The target is precorrin-2 dehydrogenase from Staphylococcus, possibly a single domain of it: MIPLMFDISDKQVVVIGGGKVAERRVQTLAQYTKHILVISPTLTDVLQKLFENSVIKWCKREFQVADVQTASLIIVATNDSATNKQVLEAKPHHALVNYAEDVTAGDIAFPSILQRGKLTLSVSTQGASPRTHFSNTTRIS

The starting binder is a nanobody: QVQLVESGGGLVQVGGSLRLSCVVSGSIFALFTVGWYRQAPGKRREMVADINVVDETKYAGSVKGRFTISRDNAKKTSYLQMNNVKPEDTGVYYCRLNNRGSYWGQGTQVTVSS

Backbone model:
């Protein structure tokens, strides 16, 4: 994978799932776009609070194939293989997909990000352990 | 660019009260845990209080029962209400935002006099 700066400020982001994996992705993405729709029957307490503060939109139900039709970026935050297959088959050709449980299965990955003033640092270990990945980034400041 | 501006510091008598404010711009405030830290001369910066995204609070033992942290997401502001202040509360008070990294304000001086 090539590291890129991707401007998502005006792009529709669809997040499938409402658990801790979804929460982690949303907390990162919400810093860069207002257009986040989460599709899940339930949310974590943090995601619920973000919905209440109008940081995200929430569709309180299971995923449906039509949900990805307007997406530019799709976050699959569930490990359900049927959902993964449905997203791959139904997504617009131009939409990028991240499979949060298997970064190698999708189009994009999310590195660790460290912000120090105007400096943004990102670190990726090409799917190595998240602990090793985060440990390395915490020592850059 | 994320900016944090603390205010409300100053001189306060022992046993008195003071309210600090931290106004945040350039971020989605609701995404962050907000913390208040303080640093006395010659000492390390120490945690005083924090309030997370779901409004759960934590306090240092030395301020519990005397200080109250709160947040107003609509105003992008955190407050630290300091009651019954003691000389050891003297220091520079800093606001911190934390999510996947930290942003710090420049601090506001609190001086407790007898």
């Amino acid at each position: 994978m090539i590291p890129l700066m991707f401007d998502i400020s005006d792009k529709q982001v669809v997040v499938i799932g409402g658990g801790k994996v979804a929460e982690r992705r949303v907390q990162t993405l919400a810093q860069y776009t207002k257009h986040i729709l989460v599709i899940s029957p339930t949310l974590t307490d943090v995601l619920q609070k973000l919905f209440e503060n109008s940081v995200i939109k929430w569709c309180k139900r299971e995923f449906q194939v039509a949900d990805v039709q307007t997406a530019s970026l799709i976050i699959v935050a569930t490990n359900d293989s049927a959902t993964n297959k449905q997203v791959l088959e139904a997504k617009p050709h131009h939409a990028l997909v991240n499979y949060a449980e298997d970064v190698t299965a999708g189009d994009i990955a999310f590195p660790s990000i460290l912000q120090r003033g105007k400096l943004t640092l990102s670190v990726s270990t090409q799917g190595a352990s998240p602990r090793t990945h985060f440990s390395n980034t915490t020592r850059i400041s | 660019q994320v900016q944090l501006v603390e205010s409300g510091g100053g001189l306060v008598q022992v046993g008195g009260s003071l309210r600090l404010s931290c106004v945040v711009s350039g971020s989605i405030f609701a995404l962050f845990t907000v913390g208040w830290y303080r640093q006395a001369p010659g000492k390390r910066r120490e945690m005083v209080a924090d309030i997370n995204v779901v409004d759960e609070t934590k306090y240092a033992g030395s301020v519990k029962g005397r200080f109250t942290i709160s947040r107003d997401n609509a105003k992008k502001t955190s407050y630290l209400q300091m009651n019954n202040v003691k000389p050891e509360d003297t220091g520079v008070y800093y606001c911190r935002l934390n999510n996947r990294g930290s942003y710090w304000g420049q601090g506001t001086q609190v001086t407790v006099s007898s």

The site spans two helical stretches of the target, around Gln27–Tyr32 and Asp45–Asn53, with adjoining loops and the strand Ile113–Arg116. At the start, the binder's CDR1 lies against target Ala30, Gln31, Leu50 and Asn53, its CDR2 against Asp45, Val46 and Lys49, and its CDR3 against Arg24 and Gln115.

All structures here are computed, and every verdict on binding is a prediction from a modeled interface, not a measurement. Each design mutates the parent, meaning the best binder so far. Residues are numbered sequentially along each chain, not by an antibody scheme.

## Design 1: N99L and R100D

Is there any binding penalty from N99L and R100D in CDR3? None; the prediction is a bonus. Asn99 only grazes target Gln27 and Gln31, whereas leucine packs against both. Arg100 lies against target Arg24, positive beside positive, while aspartate instead hydrogen-bonds to target Gln31. Closer packing and relief from repulsion may both help, though their shares cannot be separated. This design becomes the parent.

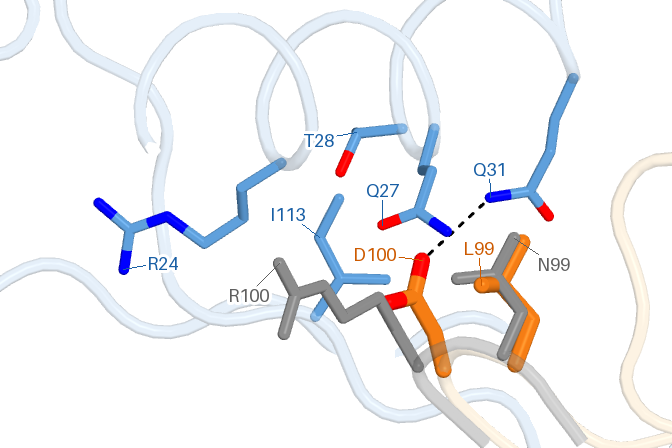
N99L and R100D near target Arg24, Gln27 and Gln31, with old side chains gray, new ones orange and target residues blue. The close-ups each come from a single predicted structure, whose polar contacts are dashed; the description keeps to bonds found in a majority of the models.

## Design 2: G101V

Does G101V render the binder less effective? No, it is predicted to bind more effectively. With no side chain, Gly101 in CDR3 hardly reaches target Gln115. Valine packs against that strand residue, probably filling unused space. The mutation joins the parent.

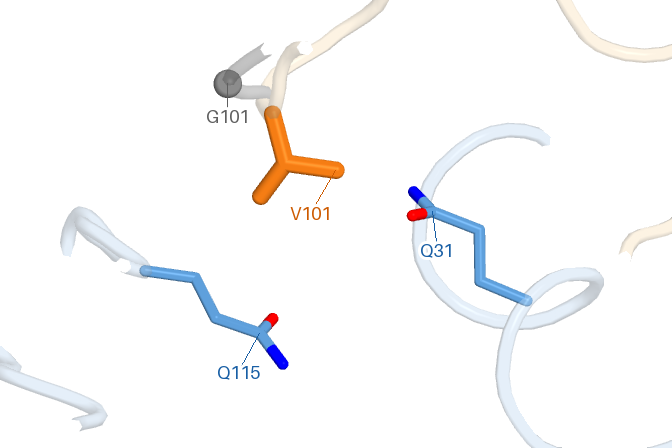
G101V with target Gln31 and Gln115.

## Design 3: N98R

In which direction does N98R shift affinity? Neither; predicted affinity stays about the same. At this CDR3 position, neither asparagine nor arginine makes lasting contact with the target, so the added charge seems to have no partner. The parent keeps Asn98.

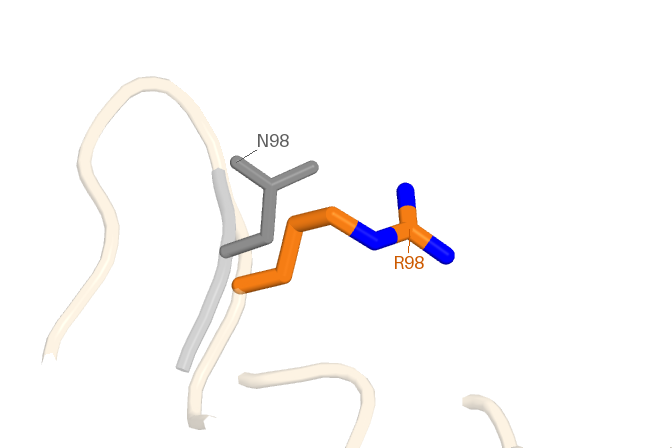
N98R, with no target residue close enough to draw.

## Design 4: D55L

Keep or toss D55L, as far as binding goes? Toss; predicted binding worsens. Asp55 in CDR2 forms a salt bridge with target Lys49. Leucine is uncharged and only brushes the lysine, so it appears to give up an attraction for little in return.

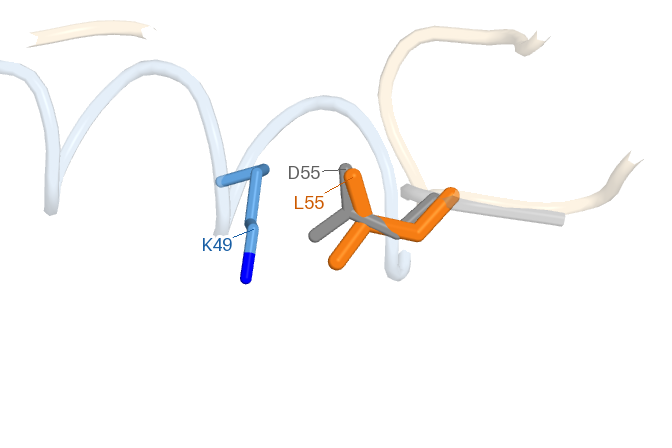
D55L beside target Lys49.

## Design 5: F32P

Relative to the parent, would F32P be expected to raise or lower binding? Lower it, and sharply. Phe32 in CDR1 scarcely meets target Gln31, yet with proline the binder has no reliable modeled position on the target. So faint a contact does not explain the loss. Proline may distort the loop, or the aromatic ring may be needed to support it.

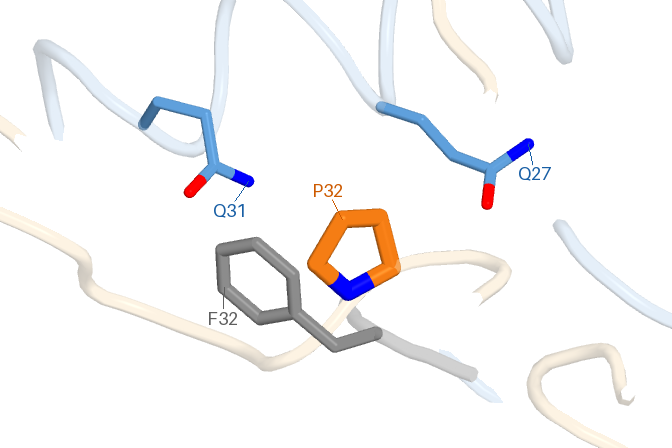
F32P near target Gln27 and Gln31.

## Design 6: L31Y and F32V

Is binding better after L31Y and F32V? No, it is predicted to be far worse. The parent's Leu31 nestles among target Ala30, Gln31, Leu50 and Val55, a largely hydrophobic patch, with Phe32 at the fringe of the interface. The variant finds no convincing placement. Tyrosine may crowd the patch and valine may undermine CDR1, but either could be responsible. The parent stays.

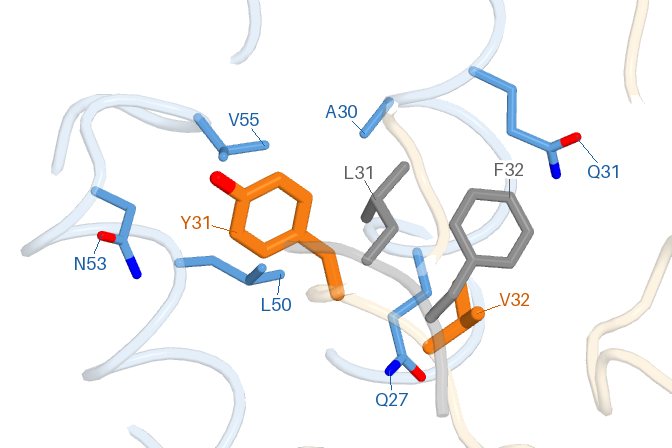
L31Y and F32V with target Ala30, Gln31, Leu50 and Val55.

## Design 7: I28G and F32S

Do I28G and F32S carry a binding penalty? Yes, a large predicted one. Ile28 in CDR1 rests against target Val55, and Phe32 makes only glancing contact with target Gln31. With glycine and serine, the modeled complex becomes uncertain. Removing two bulky side chains plausibly costs both packing and loop stability, so neither mutation is kept.

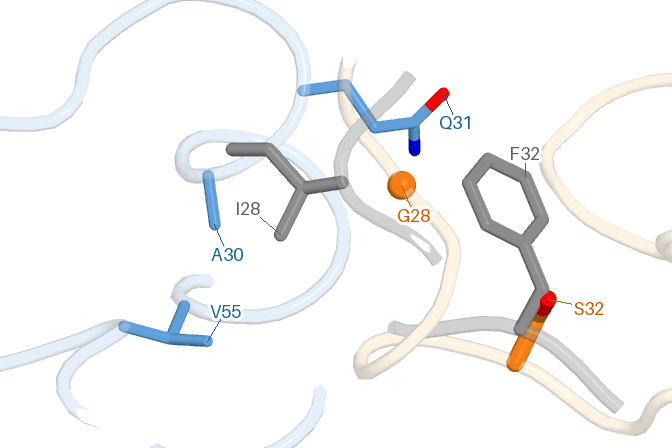
I28G and F32S near target Ala30, Gln31 and Val55.

## Design 8: L31G and L99M

Do L31G and L99M make the binder less effective? Yes, far less by prediction, with no dependable binding position. Glycine removes the side chain that fills the patch around target Leu50, while flexible methionine replaces the leucine against target Gln27 and Gln31. The emptied patch is the more obvious suspect, but neither mutation is tested alone. Both leucines stay.

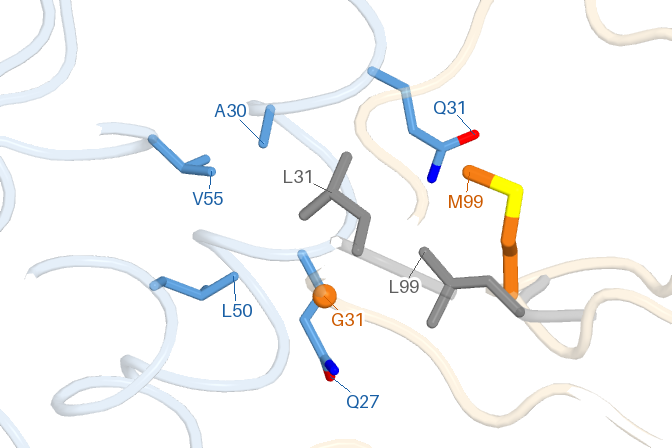
L31G and L99M with target Gln27, Ala30, Gln31 and Leu50.

## Design 9: D100N and V101H

Which way do D100N and V101H move affinity? Downward; it likely drops. Asp100 hydrogen-bonds to target Gln31, which neutral asparagine only skims. His101 packs against target Gln115, as valine does, and adds a hydrogen bond to it. That new bond may not repay the lost one, or histidine may fit less well. The parent is unchanged.

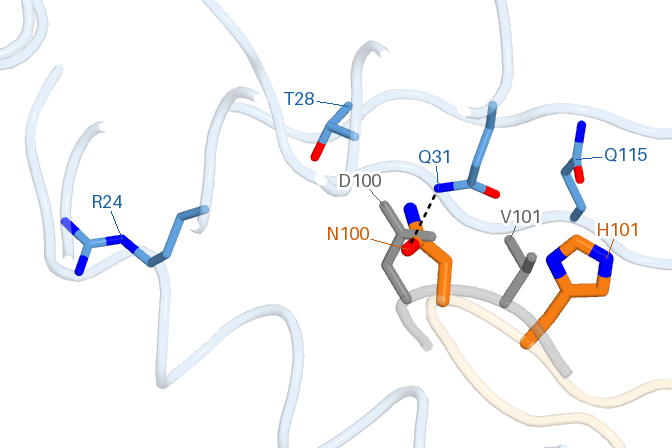
D100N and V101H near target Arg24, Thr28, Gln31 and Gln115.

## Design 10: V101P

For binding, is V101P one to keep or toss? Toss; predicted binding falls steeply. Valine's packing against target Gln115 gives way to a complex that cannot be placed with confidence. Proline restricts the backbone and lacks an amide hydrogen, which may prevent CDR3 from lying along the target's strand.

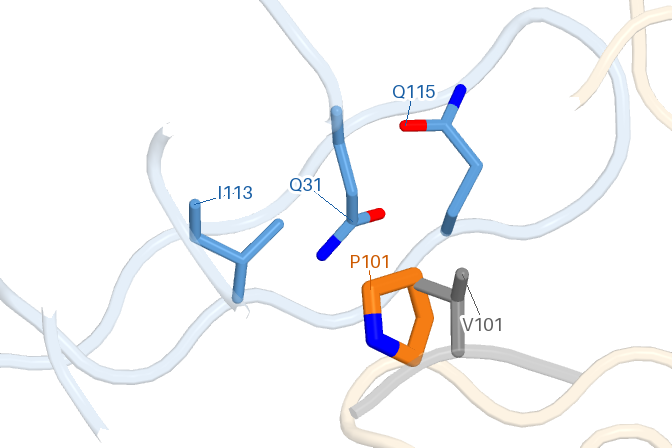
V101P with target Gln31, Ile113 and Gln115.

## Design 11: V54N and L99N

Would V54N and L99N be expected to raise or lower binding against the parent? Lower it greatly, most likely. Val54 in CDR2 packs against target Asp45 and Val46, and Leu99 against target Gln27 and Gln31. With polar asparagine at both, no trustworthy arrangement emerges. The starting binder does dock with Asn99, which casts suspicion on V54N, although the two may act together. Neither is retained.

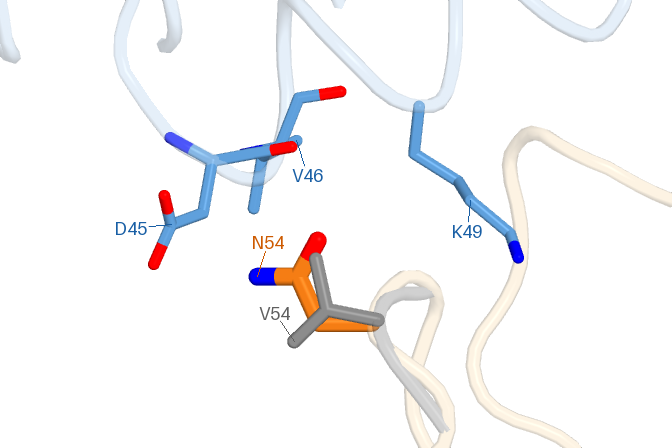
V54N near target Asp45, Val46 and Lys49, with the variant laid onto the parent's pose.

## Design 12: I28Y and D55W

Does binding improve after I28Y and D55W? No, the prediction is much worse, and where the binder sits is unclear. Large aromatic rings replace the isoleucine against target Val55 and the aspartate paired with target Lys49. Tryptophan cannot make that salt bridge, whose loss already looks costly in design 4, and the added bulk may do further harm. The parent stands.

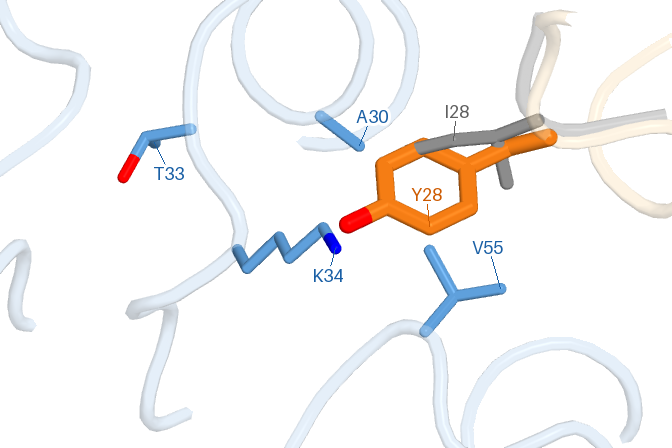
I28Y near target Ala30, Thr33, Lys34 and Val55.

## Design 13: L31Y and D100T

Any penalty to binding from L31Y and D100T? Yes, a heavy one is predicted, and the binder shifts on the target. Tyr31 still reaches target Leu50 and Val55, but trades Ala30 and Gln31 for Asn53. Thr100 gives up the hydrogen bond to target Gln31, bonding to Thr28 and touching Arg24 instead.

Binder Phe32 now packs against target Gln27, Ala30 and Gln31. However, binder Ile28 leaves target Val55, binder Ala30 leaves target Asn53, and the Asp55 salt bridge breaks. The new contacts apparently cannot make up for the displaced ones, and both mutations are dropped.

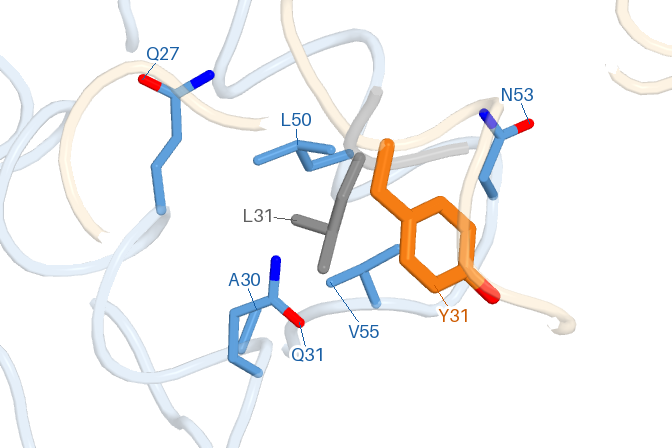
L31Y with target Ala30, Gln31, Leu50, Asn53 and Val55.

## Design 14: I28Q and V101I

Do I28Q and V101I leave the binder less effective? No, more effective, according to the prediction. Gln28 preserves isoleucine's contact with target Val55, adds packing against Lys34 and hydrogen-bonds to the backbone of target Ala30. Ile101 extends valine's packing from target Gln115 to Gln31 and Tyr32, and its backbone hydrogen-bonds to Gln31.

Binder Asp100 also gains hydrogen bonds to target Thr28 and, through the backbone, Gln31. Together these gains seem to outweigh a new approach between two positive charges, binder Arg96 and target Arg116. Neither mutation can take sole credit, and both enter the parent.

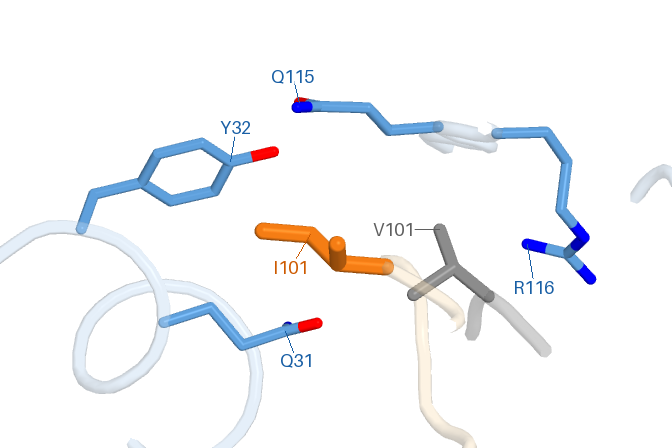
V101I with target Gln31, Tyr32, Gln115 and Arg116.

## Design 15: L31H and L99V

Where do L31H and L99V send affinity? Downward; a large drop is expected, with no settled placement on the target. Histidine puts a polar ring where Leu31 meets target Ala30, Gln31 and Leu50. Valine is shorter than Leu99 and may fall short of target Gln27 and Gln31. Either could loosen the fit, and the parent keeps its leucines.

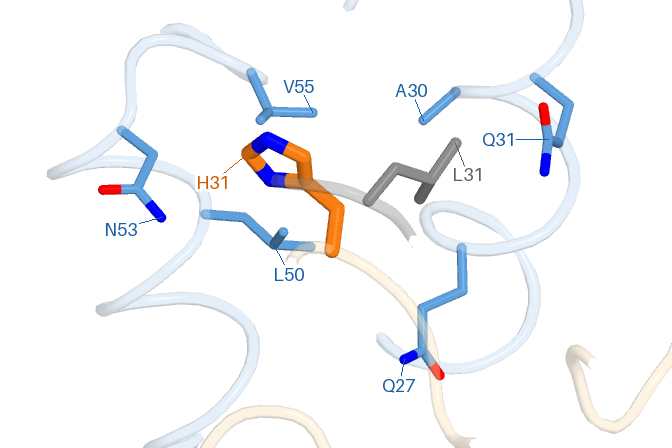
L31H near target Ala30, Gln31 and Leu50.

## Design 16: L31E and D100L

Should L31E and D100L be kept or tossed? Tossed; predicted binding is far worse, and no credible complex forms in the model. Glutamate brings charge to Leu31's largely hydrophobic patch. The parent's Asp100 hydrogen-bonds to target Thr28 and Gln31, with further backbone bonds to Gln31, Gln115 and Arg116. Leucine's side chain cannot hydrogen-bond, so each mutation plausibly mismatches its surroundings.

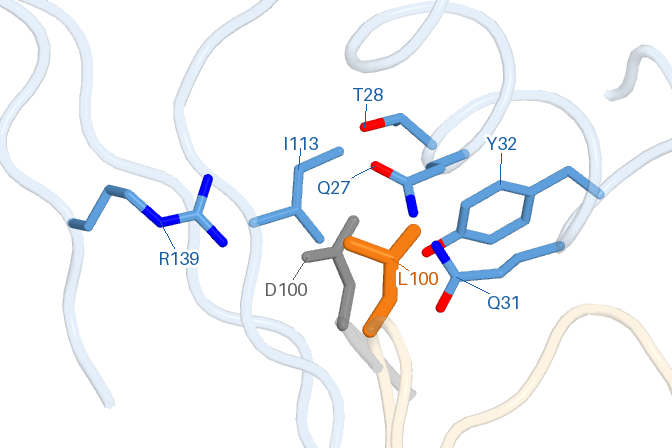
D100L near target Thr28, Gln31 and Tyr32, with the variant laid onto the parent's pose.

## The resulting binder

The best overall is design 14, carrying I28Q, N99L, R100D and isoleucine in place of Gly101. It is predicted to bind far better than the starting nanobody, with a confidently modeled interface.

Its sequence is: QVQLVESGGGLVQVGGSLRLSCVVSGSQFALFTVGWYRQAPGKRREMVADINVVDETKYAGSVKGRFTISRDNAKKTSYLQMNNVKPEDTGVYYCRLNLDISYWGQGTQVTVSS

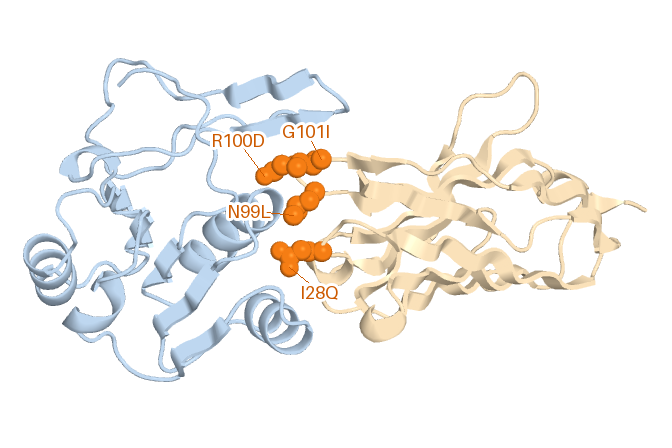
The whole final complex, with the target pale blue, the binder pale orange and side chains that differ from the start as orange spheres.

## What the predictions favor

The predictions favor a binder that surrounds target Gln31 and follows the strand at Gln115. In CDR3, that means leucine at 99 for packing, aspartate at 100 for hydrogen bonds, and a branched hydrophobic residue at 101. The backbones of Asp100 and Ser102 pair with that of target Gln115, while position 98 appears to contribute little.

In CDR1, they favor leucine at 31 against the patch around target Leu50, and glutamine at 28, which both packs and hydrogen-bonds. Every design replacing Leu31 or Phe32 fares far worse, although only F32P is tested alone. In CDR2, they favor Val54 against target Val46 and a negative charge at 55 facing target Lys49. Binder Ala30 and framework Asn73 complete the interface at target Asn53.

The predictions argue against proline at 32 or 101 and against losing the Lys49 salt bridge. Less certainly, since these mutations come in pairs, they discourage a positive charge beside target Arg24, tiny, aromatic or charged residues at 31, and asparagine at the packing positions 54 and 99.